Target, the ribosome assembly RNA-binding protein YhbY from Spirochaetota: METLKASDKKKLKQISHGMQPVIMLGKNGLTDALIKALKIELENHEVVKVRFQKFQDEKNDMIEGLASMTESTIIKIIGNVAVLYKKSSDPEKNIL

Starting binder, a nanobody (VHH): EVQLVESGGGLVQAGGSLRLSCVASGITLSGRFLAWYRQPPGNERDWVATIGRRSIWYADSVKGRFTVSRDNAKNTLYLQMNSLEPEDTATYYCWDYASQIWGQGTLVTVSS

Co-folded model of the target and the binder:
Amino acid sequence: METLKASDKKKLKQISHGMQPVIMLGKNGLTDALIKALKIELENHEVVKVRFQKFQDEKNDMIEGLASMTESTIIKIIGNVAVLYKKSSDPEKNIL
Amino acid sequence: EVQLVESGGGLVQAGGSLRLSCVASGITLSGRFLAWYRQPPGNERDWVATIGRRSIWYADSVKGRFTVSRDNAKNTLYLQMNSLEPEDTATYYCWDYASQIWGQGTLVTVSS
């Protein structure tokens, strides 16, 4: 079972600084298209920023649901952006 | 410590039904994000369903056939599987997002 260490979370937060959100969580919610897109981004880049609409009710529940659906970890949430991490199955892509 | 134990797997004919259970100890399931995953033989683990605080989500491949529920009094997560197909053959795992703990799995085999 792989649990992130506190030092690993720090490194991931630092790596995420300056990254652009490439996944958008809109009012349509957690669609299959969104889930598939996020899985691909996580496998290729391991750290992914997800932007969600402002004023969306239950946004934290939706982000936790999204993390649950992709087996990813929420690194941080700032404003309308969540940073997610998942170790890639390709060792050449691992950033930790 | 935290443990998740799945049960209810077995051999079933196509079109049949099974109910899987995941009993938790060391944590209280109420209010937690919990998921069912499955790993078909020789393949990677696939997400099946998630139950959150107020919502339940299903993979398209199981929508309308599988139902997730939670019994807080028994500290148990359920997966009701109906209209089973051979493609549903897999080891089924329950998973708790907050603890990142997996169960040991329960094997479901669907024969044609």

The site centred on a helical stretch of YhbY, where acidic Asp61 and Glu64 led into the small Gly65, Ala67 and Ser68 and the hydrophobic Met69. Target loop residues Met1, Leu30 and Glu71 lay around it. The nanobody met this surface with its CDRs and with framework residues such as Tyr37, Arg45, Trp47 and Trp102.

All structures and all effects on binding were computed, not measured. Each variant was compared with the reference, meaning the best design up to that point. Numbering runs sequentially along each chain and follows no antibody scheme.

## W57R in CDR2

The W57R mutation lowered predicted affinity, and the starting design remained the reference. The binder's Trp57 had rested against Leu30, Gly65 and Met69 of the target, whereas the arginine variant could not be placed reliably. That nonpolar patch probably suited a broad indole ring better than a flexible, charged side chain.

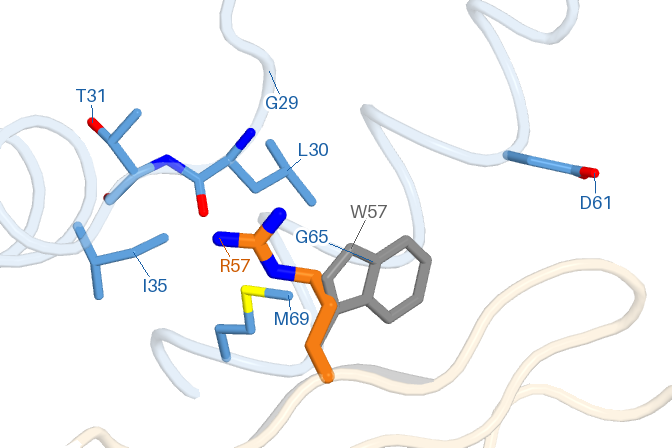
W57R laid onto the earlier design's pose near target Leu30, Gly65 and Met69, with the old side chain in gray, the new one in orange and target residues in blue. Each close-up shows one of several predicted models, with close polar atoms joined by dashes; the text follows the consensus of the predictions, so the two can differ.

## I101W in CDR3

With I101W, the variant scored about level with the reference and was not kept. The binder's Ile101 had only grazed target Met1, and tryptophan found no stable partner. The extra hydrophobic surface apparently had little to cover at this edge of the interface.

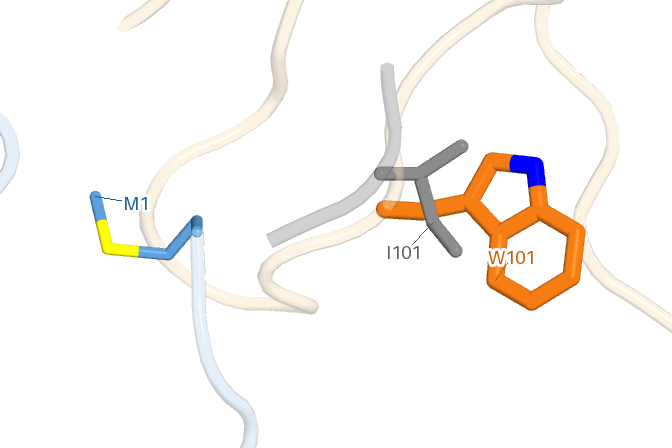
I101W, shown with target Met1.

## R54K in CDR2

Predicted affinity was essentially unchanged by R54K, so arginine stayed. The binder's Arg54 had made marginal contact with target Asp61, and Lys54 hydrogen-bonded to the same residue through its own backbone. The swap preserved the positive charge beside an acidic surface, which may explain why it mattered so little.

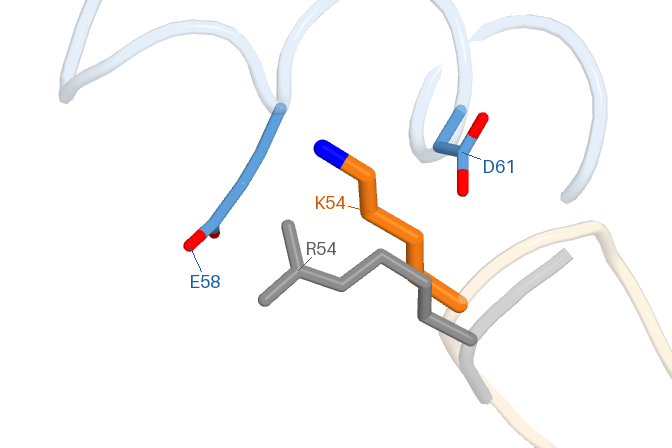
R54K beside target Glu58 and Asp61.

## R53H in CDR2

The R53H variant scored below the reference and was dropped. Arg53 of the binder had formed salt bridges with target Asp61 and Glu64, and no dependable pose emerged with histidine. Being shorter and mostly uncharged at neutral pH, histidine was probably a poor partner for those carboxylates.

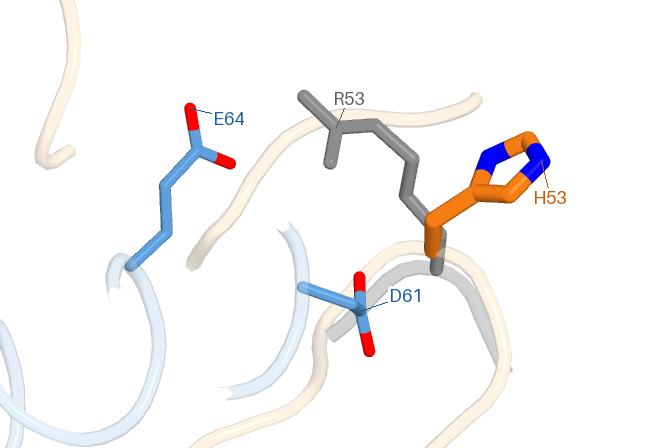
R53H with target Asp61 and Glu64.

## F33M in CDR1

F33M gave a lower predicted affinity and was not carried forward. The binder's Phe33 had lain against Asp61, Glu64 and Gly65 on the target helix. Glycine leaves a shallow opening on a helix surface, which a flat ring may cover better than a flexible methionine. The variant's pose was too uncertain to confirm this.

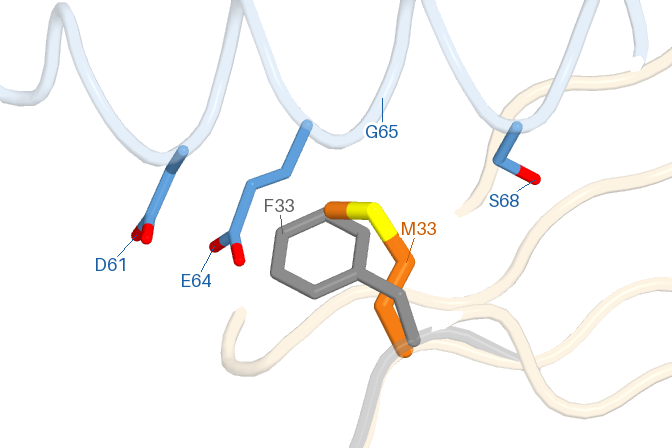
F33M laid onto the earlier design's pose, with target Asp61, Glu64, Gly65 and Ser68.

## S55R in CDR2

S55R gave a far higher predicted affinity, and this variant became the reference. The binder's Ser55 had made no lasting contact, but Arg55 formed a salt bridge with target Glu58 and leaned against Met62. Arginine's length and charge probably both helped: its hydrocarbon stem can lie along a nonpolar neighbour while its tip reaches a carboxylate beyond the range of serine.

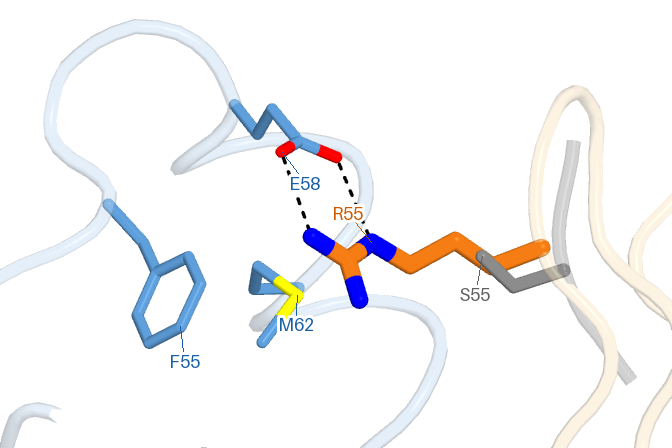
S55R among target Phe55, Glu58 and Met62.

## I56K in CDR2

Adding I56K to the S55R reference left predicted affinity about the same, and the mutation was not retained. Neither isoleucine nor lysine at binder position 56 engaged the target consistently. Set beside S55R, this suggested that added positive charge helped only where it could reach a partner.

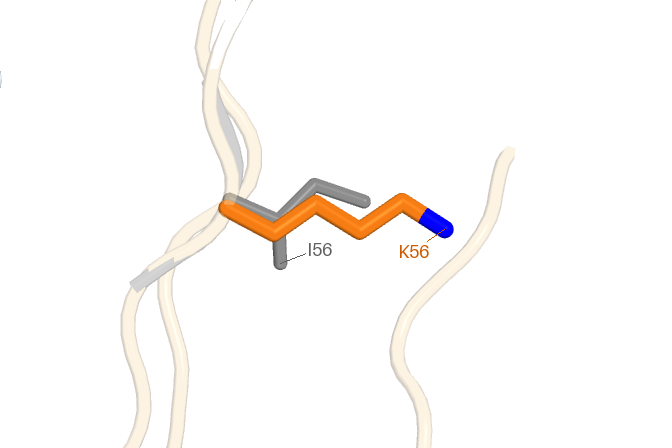
I56K, with no target residue close enough to be drawn.

## F33L in CDR1

The F33L variant scored far below the reference, so phenylalanine stayed. The mutation removed the binder ring that had covered target Asp61, Glu64 and Gly65, and the resulting complex could not be modelled with confidence. As with methionine, hydrophobicity alone seemed insufficient, perhaps because branched leucine offers no flat face to the helix.

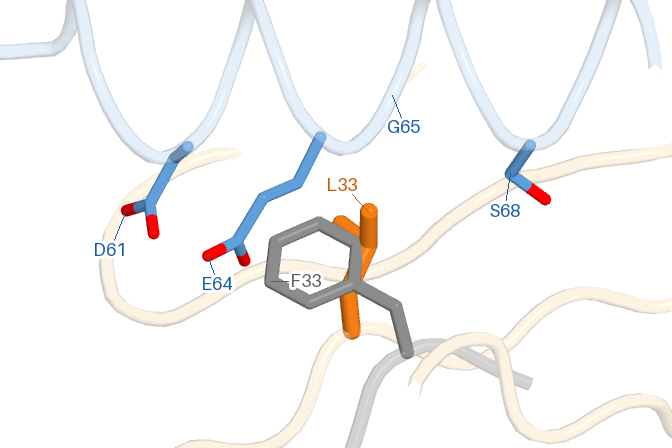
F33L facing target Asp61, Glu64, Gly65 and Ser68.

## Y97T in CDR3

The Y97T variant scored above the reference and replaced it, carrying both S55R and Y97T forward. The binder's Tyr97 had contacted target Ala67 and Ile74 and hydrogen-bonded to the Ile74 backbone. Thr97 instead sat against Ala67 and Ser68, with a hydrogen bond to Ser68.

Other contacts shifted too. Binder Gln100 gained hydrogen bonds to target Thr73 and the backbone of Ser72, and binder Thr50 settled against Ser68. Meanwhile, binder Arg55 and Trp95 lost their packing with target Met62 and Ser68, respectively. The smaller side chain may have let CDR3 fit more closely, though the effect of threonine's own contacts could not be separated from these rearrangements.

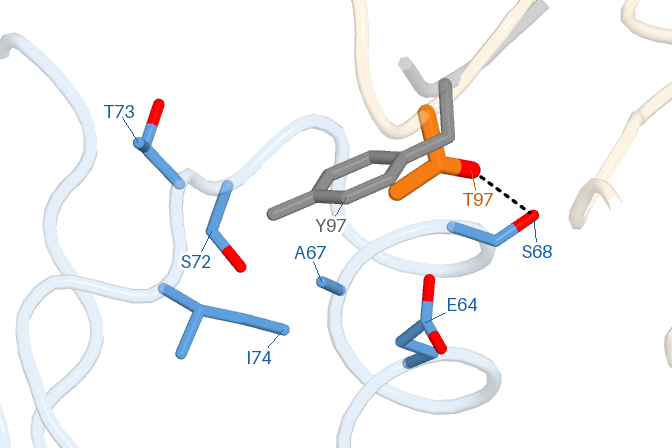
Y97T with target Ala67, Ser68, Ser72, Thr73 and Ile74.

## T50L in CDR2

Predicted affinity was far lower with T50L, which was discarded. The binder's Thr50 had both touched and hydrogen-bonded to target Ser68, and the leucine variant yielded no trustworthy pose. Leucine lacks the hydroxyl and takes more room, so a lost hydrogen bond, crowding against the helix or both could have been responsible.

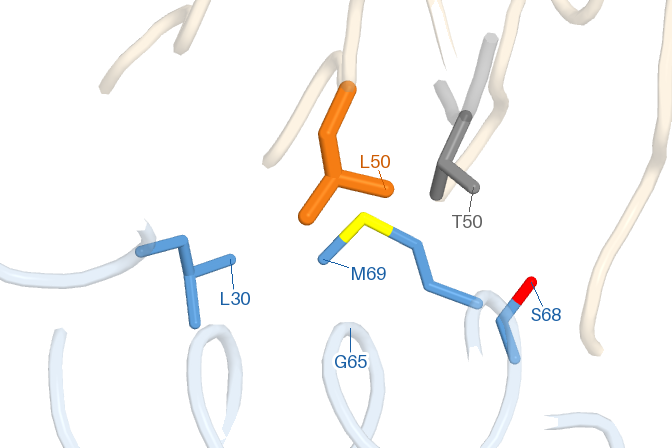
T50L near target Leu30, Gly65, Ser68 and Met69.

## F33I in CDR1

F33I scored below the reference and was set aside. Where the binder's Phe33 had spanned target Asp61, Glu64 and Gly65, isoleucine reached only Glu64. Binder Arg53 also lost its salt bridge to Asp61, and binder Asp60 and Thr97 no longer lay against target Asp32 and Ala67, respectively. New contacts from binder Trp57 to Asp61 and from binder Trp95 to Ser68 apparently did not compensate.

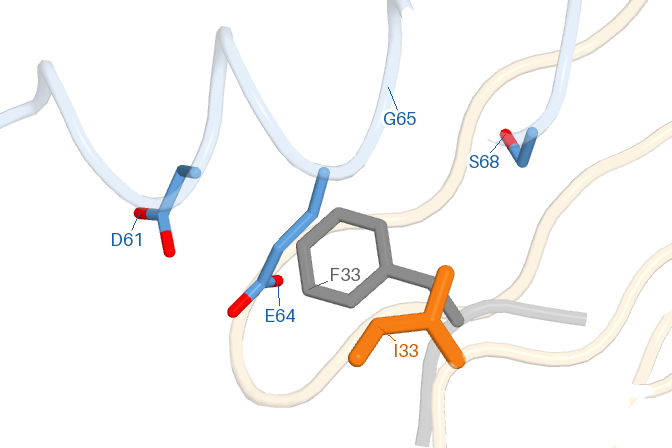
F33I beside target Asp61, Glu64, Gly65 and Ser68.

## F33K in CDR1

With F33K, predicted affinity fell far below that of the reference, which stayed in place. Binder Lys33 kept only the contact with target Glu64 and formed no salt bridge, despite the acids nearby. Binder Thr97 lost its packing on target Ala67 and its hydrogen bond to Ser68, while binder Tyr37 lost its packing on Glu71.

There were gains as well: binder Arg54 hydrogen-bonded to the backbone of target Asp57, and binder Trp57 and Trp95 met Asp61 and Ser68, respectively. Even so, shape seemed to matter more at position 33 than complementary charge.

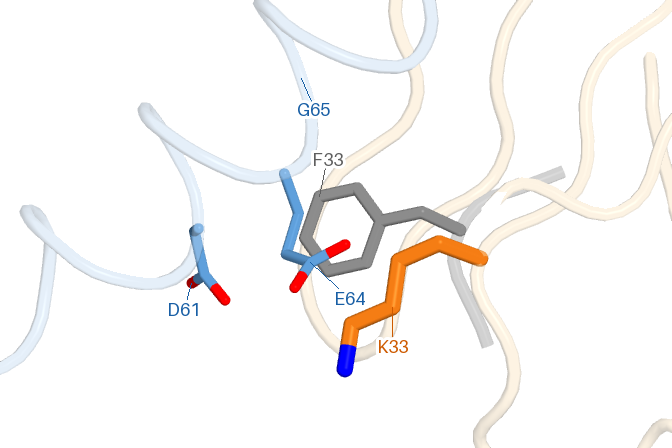
F33K with target Asp61, Glu64 and Gly65.

## F33S in CDR1

The F33S mutation lowered predicted affinity and was not adopted. Binder Ser33 touched only target Glu64. Binder Arg53 lost its salt bridge to Asp61, and binder Tyr37 lost its hydrogen bond to the Met69 backbone and its packing against Glu71, although binder Arg54 and Trp95 picked up contacts with Asp61 and Ser68, respectively.

Loss of the ring's broad coverage was a plausible cost common to every replacement here. The contacts did not explain why leucine and lysine fared especially badly.

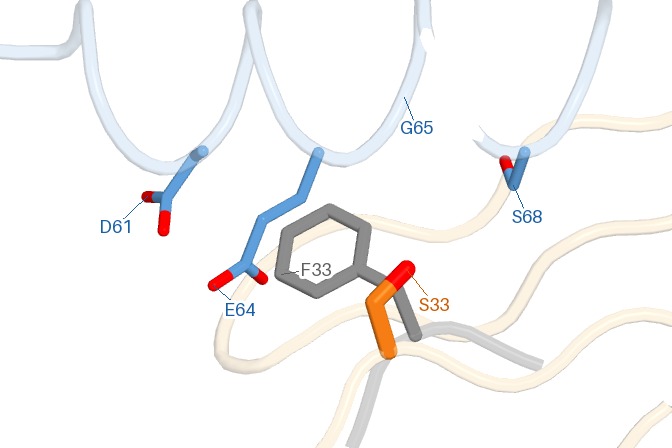
F33S opposite target Asp61, Glu64, Gly65 and Ser68.

## R53Y in CDR2

R53Y scored below the reference, and arginine was retained. The salt bridges from binder Arg53 to target Asp61 and Glu64 gave way to a glancing contact between tyrosine and Asp61. Elsewhere, binder Arg55 regained target Met62, while binder Gln100 lost its hydrogen bond to the Ser72 backbone. A large, polar but neutral side chain seemed unable to stand in for the charge.

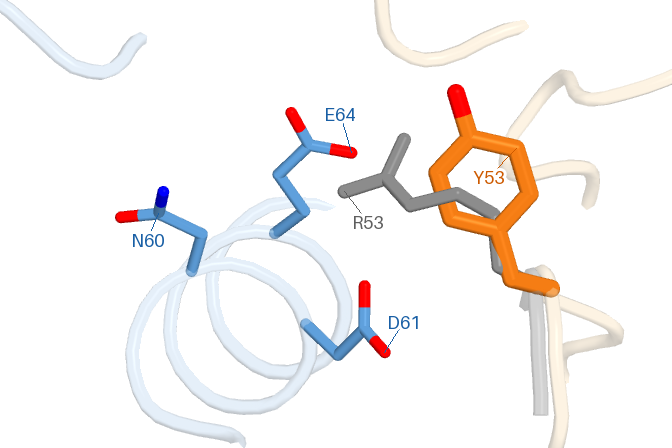
R53Y near target Asn60, Asp61 and Glu64.

## R55I in CDR2

Predicted affinity was lower for R55I, leaving the reference as it was. The salt bridge between binder Arg55 and target Glu58 disappeared, and isoleucine merely brushed Met62. Binder Asp60 also lost its packing against target Asp32. The result supported the idea that position 55 depended on reach and charge, which a short hydrophobic side chain could not supply.

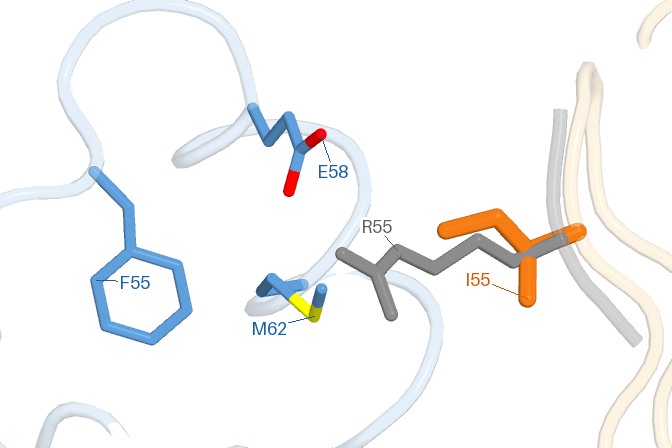
R55I with target Phe55, Glu58 and Met62.

## R53L in CDR2

The R53L variant scored below the reference and was not kept. Leucine at binder position 53 only skimmed target Asp61, and the salt bridges to Asp61 and Glu64 were gone, with no accompanying shifts elsewhere. Histidine, tyrosine and leucine differ widely in shape, so their shared lack of a full positive charge was the simplest explanation for their results.

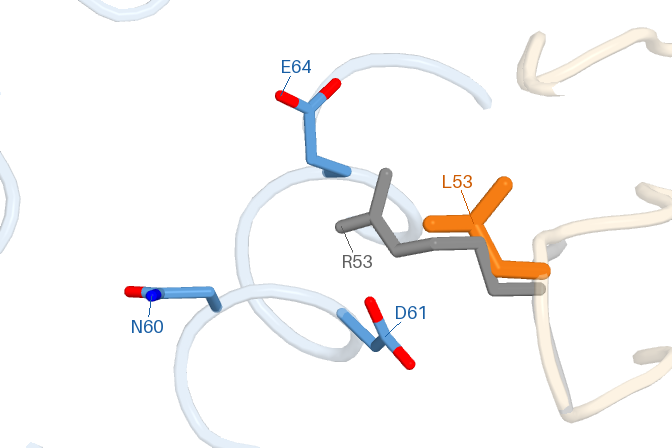
R53L beside target Asn60, Asp61 and Glu64.

## I101L in CDR3

I101L made no appreciable difference to predicted affinity, and isoleucine stayed. The faint contact between binder Ile101 and target Met1 did not persist with leucine, while binder Arg55 again lay against target Met62. As with tryptophan, the side chain at position 101 appeared to contribute little.

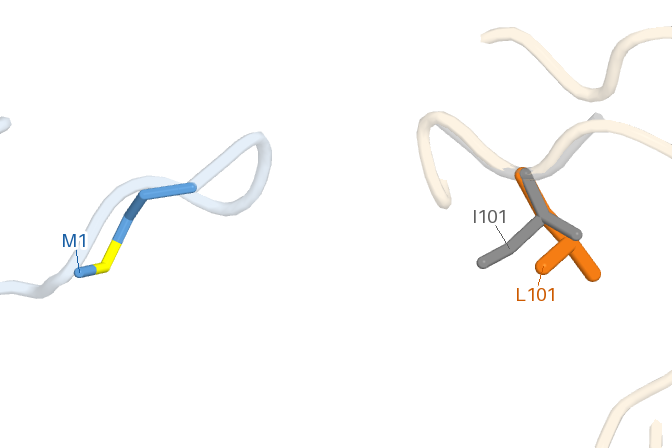
I101L, shown with target Met1.

## The resulting design

The best design overall carried S55R and Y97T: EVQLVESGGGLVQAGGSLRLSCVASGITLSGRFLAWYRQPPGNERDWVATIGRRRIWYADSVKGRFTVSRDNAKNTLYLQMNSLEPEDTATYYCWDTASQIWGQGTLVTVSS

Its predicted affinity was far higher than that of the starting nanobody, and its interface was modelled with moderate confidence.

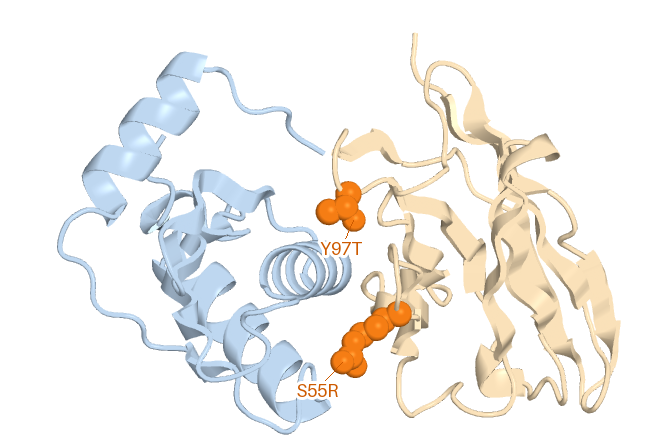
The whole final complex, with the target in pale blue, the binder in pale orange and the side chains from S55R and Y97T as orange spheres.

## What the predictions favored

Against the acidic patch of YhbY, the predictions favored long, positively charged side chains in CDR2: Arg53 for target Asp61 and Glu64, and Arg55 for target Glu58. Binder Arg54 also paired with Asp61 in the final model, although lysine had served about as well when tried. Around target Gly65, they favored aromatic rings, with binder Phe33 along the helix and binder Trp57 extending to target Leu30 and Met69. Near target Ser68, they favored small hydroxyl-bearing residues, namely binder Thr50 and Thr97, with binder Gln100 bonding to target Ser72 and Thr73 nearby.

The binder's framework completed the modelled interface, with Tyr37 bonding to the target backbone, Arg45 pairing with Glu71, Trp47 covering Ile35 and Met69, and Trp102 joining CDR3's Trp95 against Met1 and Glu71. These positions were never mutated, so their preferences remained untested.

The changes to avoid, by these predictions, were neutral residues at binder positions 53 and 55, non-aromatic residues at 33, arginine at 57 and a bulkier nonpolar residue such as leucine at 50. Adding charge at 56 or bulk at 101, where the new side chains found no steady partner, brought no predicted benefit.